Side-chain changes in a minibinder against shikimate kinase

The target was shikimate kinase from Eubacteriales.

Target sequence: MKNIVFIGMPAAGKSTIGVILAKTLGFEFIDTDLIIQKQTGKLLQEIIDKDGLDRFCICEERAVMSVEQTENAVIATGGSAVYSRDAMLFLKKSSVIYYLSLPTDELLKRLGNIKTRGIAMRPGESVDEVFAHRKALYEEYADVTVDCFGKTTEQIVAEIMDYHKIIGAKEVRNA

Starting binder sequence: MSDEEILEELAEEAVRILRKQGYSEEEIELLLELFRKMAGDRGSIPPRMAFRKFMKLVERFWPK

In silico complex, binder last:
């Protein structure tokens, strides 16, 4: 079965939804942020603060492109992974890509309760500006946009399960 | 036109295209379920964007 990839802003629930979905499907869960940290030996914020966004995106591209699983994985990506065309095309080869979408004000509420550390931003850039720059990329690369606003984690997981079932039905019917 | 009217027209267009490409009525029924799900019921996803994404998804994962 094809991989499931999540893209979207920080605080959209990519890792939380991803772990639950992977457990439900019996899939592996892969967090590319953890791969970045393993490959560099640094925390994400250390890379962003000391080496800058451009260097972070290079590390992120390498981490994403190091994923060898071509099936039966849920892959949560960082919010800036969409800046790398090569990484996104690499993931698209074996995955259905889901954009976990939230309105800007809902994202700001969630981030206001969470420190902004680990968000890959340029100096002086606000969360609003980051979202404005990335929204078009999320919409471009996603196969499916999932409207997450006002839904529980369980509802979102169930919705993705329904997509996964229909998308995979061709293989079952023709096998 | 309302989003609902646009979605109905796009659903009819999807049926015409899929029949012409040789999909069975059973396959078309299932794929329309997918399209309607992708369009959602909350107005947050533009109908024409949902249609474009749907047709590309069919091409990638439901080829004839």
């Amino acid at each position: 079965m094809k991989n499931i990839v999540f893209i979207g802003m920080p605080a959209a629930g990519k890792s939380t939804i991803g772990v639950i979905l992977a457990k439900t499907l019996g899939f592996e869960f892969i967090d590319t942020d953890l791969i970045i940290q393993k490959q560099t030996g640094k925390l994400l914020q250390e890379i962003i603060d000391k080496d800058g966004l451009d260097r972070f995106c290079i590390c992120e591209e390498r981490a994403v492109m190091s994923v060898e699983q071509t099936e039966n994985a849920v892959i949560a990506t960082g919010g800036s992974a969409v800046y790398s065309r090569d990484a996104m095309l690499f993931l698209k080869k074996s995955s259905v890509i889901y954009y976990l979408s939230l309105p800007t004000d809902e994202l700001l509420k969630r981030l206001g309760n969470i420190k902004t550390r680990g968000i890959a931003m340029r100096p002086g850039e606000s969360v609003d500006e980051v979202f404005a720059h990335r929204k078009a990329l999320y919409e471009e690369y996603a196969d499916v946009t999932v409207d997450c606003f006002g839904k529980t984690t369980e509802q979102i997981v169930a919705e993705i399960m329904d997509y996964h079932k229909i998308i995979g039905a061709k293989e079952v019917r023709n096998a | 036109m309302s989003d609902e009217e646009i979605l109905e027209e796009l659903a009819e267009e999807a049926v015409r295209i899929l029949r012409k490409q040789g999909y069975s009525e059973e396959e078309i029924e299932l794929l329309l379920e997918l399209f309607r799900k992708m369009a959602g019921d909350r107005g947050s996803i533009p109908p024409r964007m949902a249609f474009r994404k749907f047709m590309k998804l069919v091409e990638r994962f439901w080829p004839k």

All structures and binding effects here were predicted rather than measured, and may be mistaken.

The first variant made the changes L34I and P63N in the starting binder. Leu34, in helix 2, lay against target Tyr163, Ile166 and Ile167, while loop residue Pro63 grazed target Lys170. When these changes went in, predicted affinity fell sharply. Ile34 no longer reached target Ile167, and Asn63 kept only a marginal contact. Isoleucine's earlier branching may have fitted less well, though neither change was tested alone.

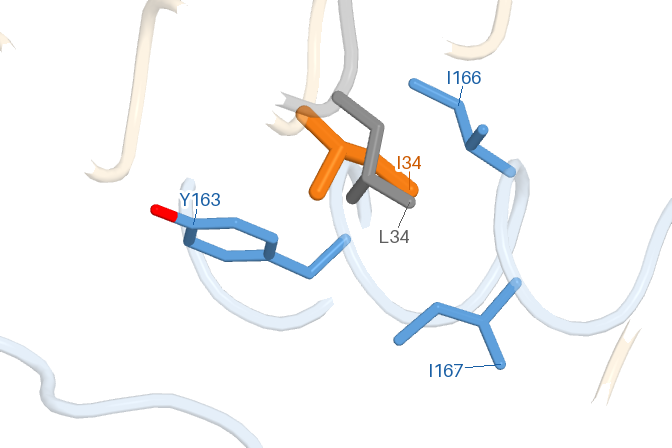
L34I beside target Tyr163, Ile166 and Ile167, with the old side chain gray, the new one orange and target residues blue. In every panel, a dashed line is a polar contact in that particular model; the discussion ignores those that don't recur across predictions.

Next came K53S, F61L and P63Q. In helix 3, Lys53 hydrogen-bonded to the target backbone at Glu139, Glu140 and Ala142, and Phe61 covered target Lys2, Val96 and Ile167. The set was predicted to be strongly affinity-reducing against the start. Ser53 and Gln63 made no lasting contact, and Leu61 lost target Ile167, suggesting that the smaller side chains at 53 and 61 lacked reach.

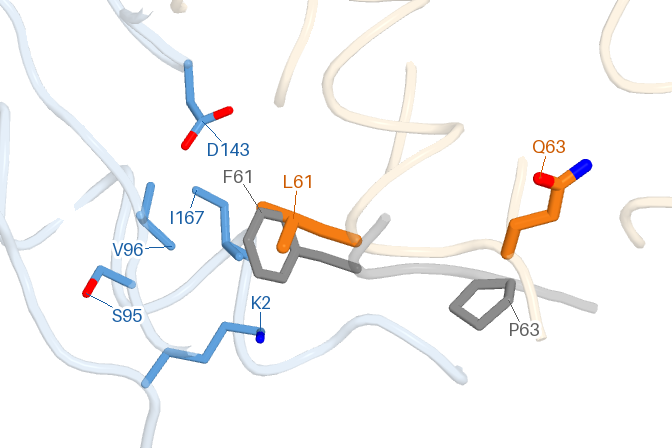
F61L and P63Q with target Lys2, Val96 and Ile167.

L30R and E33I replaced two helix 2 residues that rested on target Ile166. For this variant, modelled affinity rose relative to the start, and it became the current lead. Arg30 lay along target Val172 and Arg173 and hydrogen-bonded to the latter's backbone, while Ile33 had no stable partner. Arginine's reach toward the target's tail was a plausible source of the gain, but was not isolated.

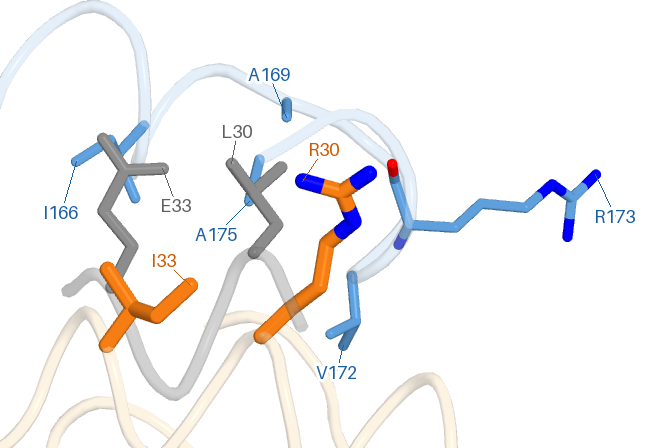
L30R and E33I with target Ile166, Val172 and Arg173.

M49R and A50V in helix 3 came with K64L at the binder's end. Of the old residues, only Met49 steadily touched the target, at Glu139. The computed call was that binding was far down, so the lead stayed. Arg49 formed a salt bridge with that glutamate, but binder Arg30 let go of target Arg173. The new charge pair apparently could not offset losses elsewhere.

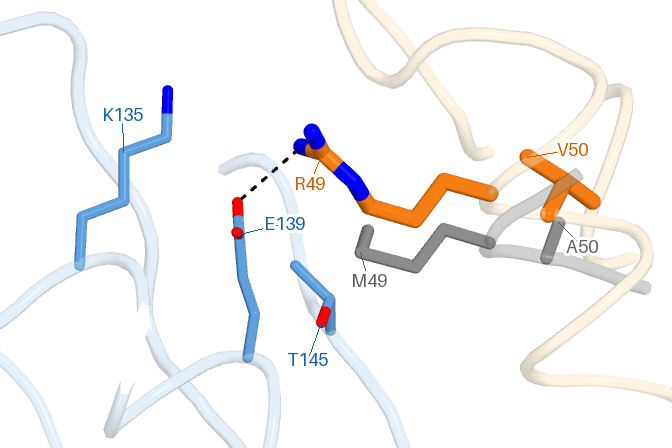
M49R and A50V with target Lys135, Glu139 and Thr145.

R30E and M38S changed the arginine holding the target's tail and a helix 2 methionine lying against target Tyr163. Swapped into the current lead, they severely impaired predicted binding. No reliable bound arrangement emerged, so new contacts could not be read. Reversing a charge and removing hydrophobic bulk were both possible causes.

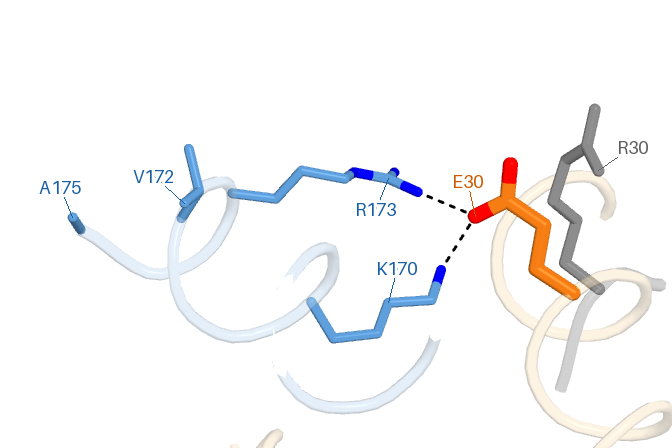
R30E with target Lys170, Val172 and Arg173.

E27L and L57F followed. Glu27, in helix 2, touched target Val172, and Leu57, in helix 3, touched target Ile167. Predicted affinity turned out lower than the lead's. Leu27 only brushed target Glu171, whereas Phe57 spread over target Val96, Asp143 and Ile167. However, the binder shifted, and its Arg30 lost target Val172 and Arg173. The larger ring may have gained local packing at the expense of the overall fit.

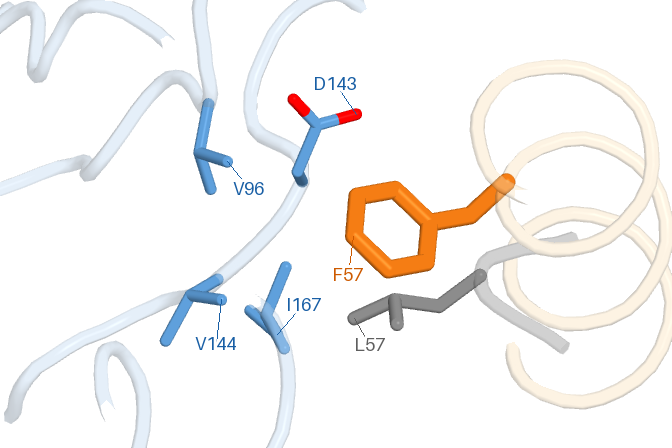
L57F with target Val96, Asp143 and Ile167.

Another variant combined I45Y, M49R and R60T. Loop residue Ile45 sat on target Thr145, and Met49 on target Glu139. Arg60, in helix 3, paired with target Asp143 and bonded to the target backbone at Lys92 and Ser95. When these changes went in, predicted affinity rose, and all three were carried forward. The binder shifted, and Tyr45 both packed against target Thr145 and hydrogen-bonded to its backbone. Arg49 and Thr60 had no steady partners, but binder Ile33 and Leu34 gained target Ile166 and Ile167, respectively. The added bond and helix packing may have outweighed the lost arginine contacts.

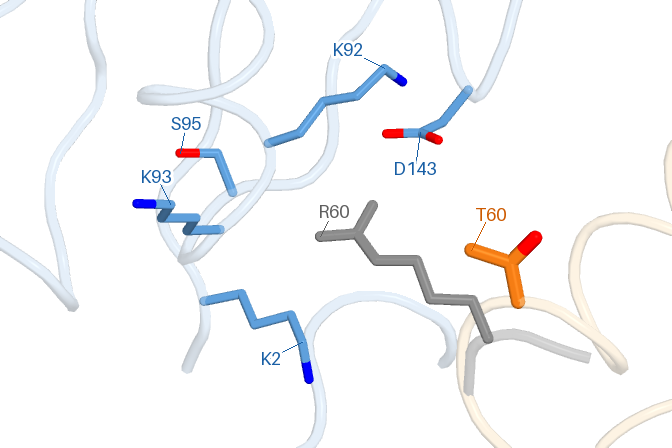
R60T with target Lys92, Ser95 and Asp143.

R30E was then paired with Y45L, altering the residues that held target Val172 and Arg173 at one site and target Thr145 at another. The pair was computed to be strongly affinity-reducing, and the binder could not be placed with confidence. Leucine cannot supply tyrosine's side-chain hydrogen bond, so both attachment points may have weakened together.

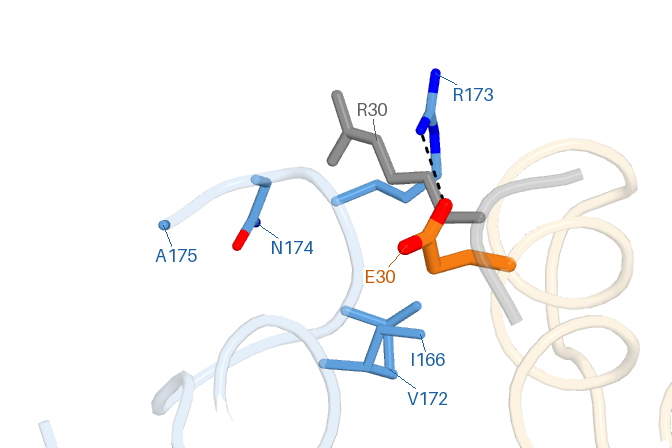
R30E with target Ile166, Val172 and Arg173.

R30N, M38L, K53N and L57E came together. Arg30 held the target's tail, Met38 met target Tyr163, Lys53 bonded to the backbone of target Asp143, and Leu57 lay on target Asp143 and Val144. For this variant, expected affinity fell far below the lead's, with no dependable complex. Placing glutamate beside the target's aspartate could have caused repulsion, although any of the four changes might have contributed.

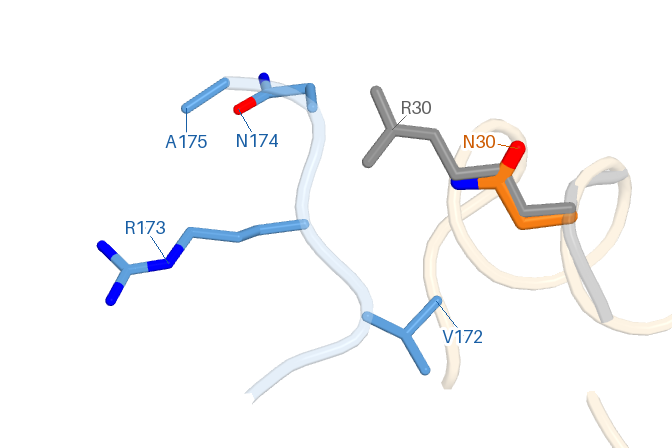
R30N, overlaid on the lead's pose, with target Val172 and Arg173.

R30E was also tried with T60R. Arg30 still held target Val172 and Arg173, while Thr60 had no regular contact. The predicted call was that binding was roughly flat, and the lead was kept. Glu30 merely skimmed target Ile166, while Arg60 recovered its salt bridge to target Asp143 and its bonds to the target backbone at Lys92 and Ser95. A loss and a gain may have cancelled. Glutamate at 30 was evidently tolerable in some settings, so it could not simply be blamed for the earlier large drops.

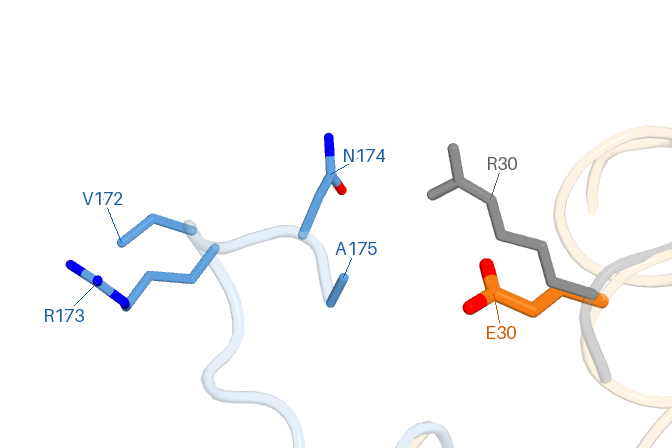
R30E with target Val172, Arg173 and Asn174.

R42M and F61W changed a loop arginine at the fringe of target Lys151 and Glu159, and the phenylalanine nestled among target Lys2, Val96, Asp143 and Ile167. Swapped into the current lead, they greatly impaired modelled binding, leaving no trustworthy pose. Tryptophan may have been too large for that site, though the loss of arginine's charge could also have mattered.

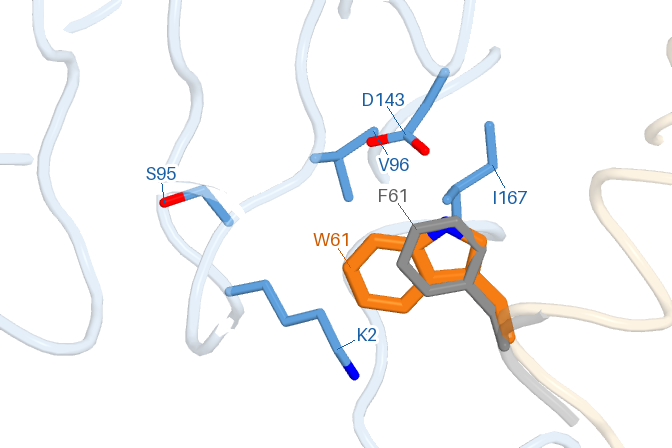
F61W, overlaid on the lead's pose, with target Lys2, Val96, Asp143 and Ile167.

The next variant carried L31Y, K37H, T60R and K64L. In helix 2, Leu31 touched target Val172, and Lys37 lay against target Asp162 and Tyr163, forming a salt bridge with the aspartate. Thr60 and Lys64 had no stable partners. Predicted affinity turned out higher, and this became the current lead. His37 kept the packing without the salt bridge, Arg60 regained target Lys92, Ser95 and Asp143, and Tyr31 and Leu64 only brushed the tail. Target Arg173 also gained a salt bridge with binder Glu27 and a bond to the backbone of binder Trp62. Restoring Arg60 while keeping hold of the tail may explain the gain, but no single change could be credited.

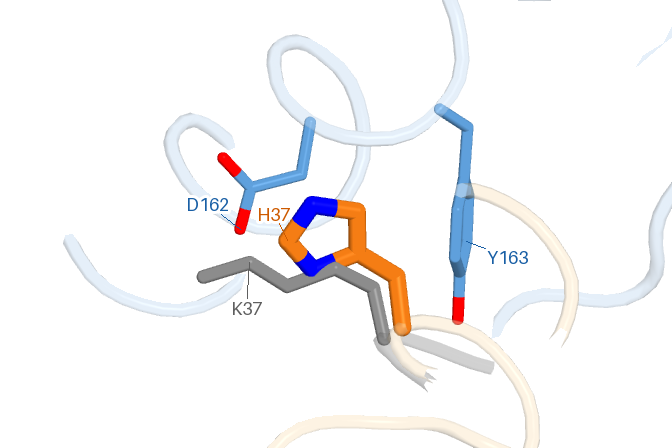
K37H with target Asp162 and Tyr163.

E27W, M38S, Y45H and F61N replaced the binder's partners for target Arg173, Tyr163, Thr145 and the patch around Val96, respectively. When they went in, predicted affinity fell steeply, and the binder's position became uncertain. Small polar residues at 38 and 61 probably gave up hydrophobic packing, and tryptophan at 27 could not form a salt bridge.

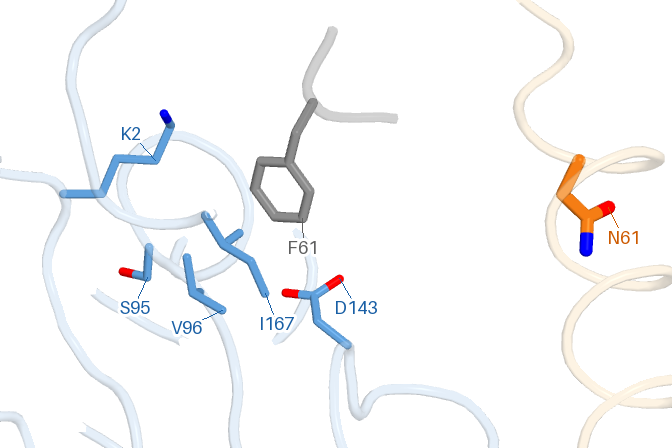
F61N, overlaid on the lead's pose, with target Lys2, Val96 and Ile167.

S44A, Y45F, R60E and F61Y followed. Loop residue Ser44 fitted against target Val146 and Asp147, with hydrogen bonds to target Asp147, Lys151, Glu159 and Tyr163. Tyr45 bonded to target Thr145, while Arg60 and Phe61 both met target Asp143. The prediction marked this set as strongly affinity-reducing, without a reliable complex to inspect. Removing two loop hydroxyls and bringing a negative charge toward the target's aspartate were plausible liabilities.

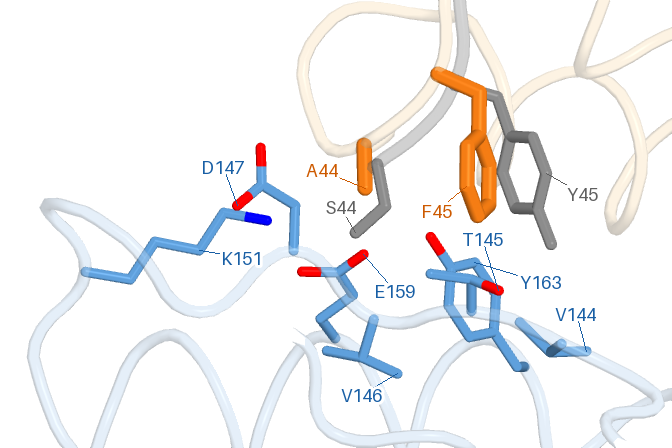
S44A and Y45F, overlaid on the lead's pose, with target Thr145, Asp147, Lys151 and Glu159.

R30L, S44D, Y45K and F61I revisited that loop and the phenylalanine on target Val96. Arg30 by now paired with target Glu171 and bonded to the backbone of target Lys165. For this variant, computed affinity dropped far below the lead's, and no convincing pose was found. Asp44 might have been repelled by target Asp147 and Glu159, while the other changes removed two aromatic rings and a charge pair.

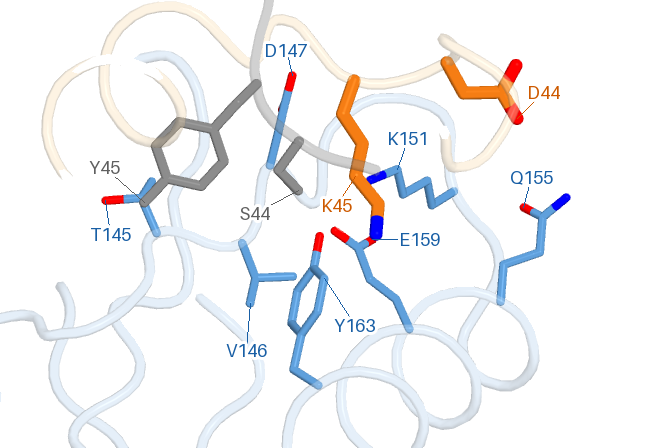
S44D and Y45K, overlaid on the lead's pose, with target Thr145, Asp147, Lys151 and Glu159.

S44E and W62Y changed the hydrogen-bonding serine and a loop tryptophan resting on target Ile166 and Ile167. The modelled call was that binding was far down, with no secure placement of the binder. Glutamate was perhaps too long and too acidic for the serine's site, and tyrosine offered less hydrophobic surface than tryptophan.

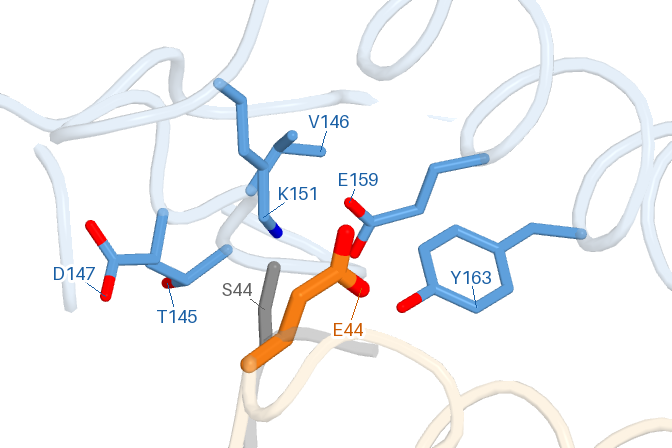
S44E, overlaid on the lead's pose, with target Asp147, Lys151, Glu159 and Tyr163.

The best design overall was the lead formed by L31Y, K37H, T60R and K64L. It also retained L30R, E33I, I45Y and M49R, and position 60 was back to its original arginine. It was predicted to bind far better than the start, with a confidently modelled interface.

Final binder sequence: MSDEEILEELAEEAVRILRKQGYSEEEIERYLILFRHMAGDRGSYPPRRAFRKFMKLVERFWPL

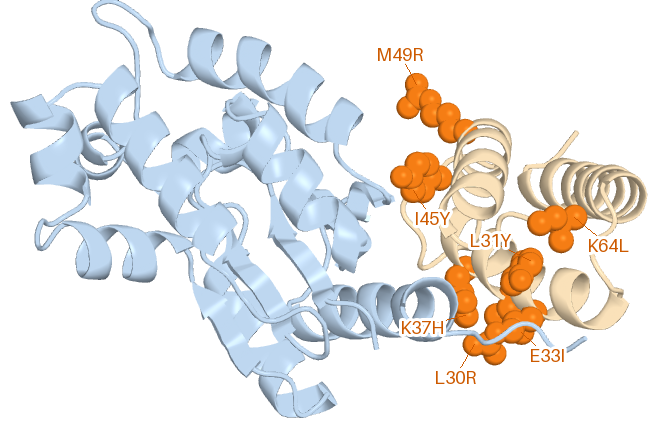
The final complex, with the target pale blue, the binder pale orange and side chains that differ from the start as orange spheres.

The predictions favored hydrophobic cover for target Tyr163, Ile166 and Ile167, supplied by binder Ile33, Leu34, Met38 and Trp62, with Phe61 reaching from target Ile167 to Val96. In the binder's loop, they favored a small hydrogen-bonding serine at 44 and a tyrosine at 45 bonded to the target backbone. Long basic side chains at binder positions 53 and 60 suited target Asp143 and the nearby backbone, while binder Glu27 and Arg30 complemented the charges of the target's tail.

The predictions disfavored every variant that replaced binder Leu34, Met38, Ser44, Lys53, Leu57, Phe61 or Trp62, and those that put acidic residues at 44, 57 or 60, near the target's own acidic groups. Because changes always came in combination, these preferences remained inferences about individual positions.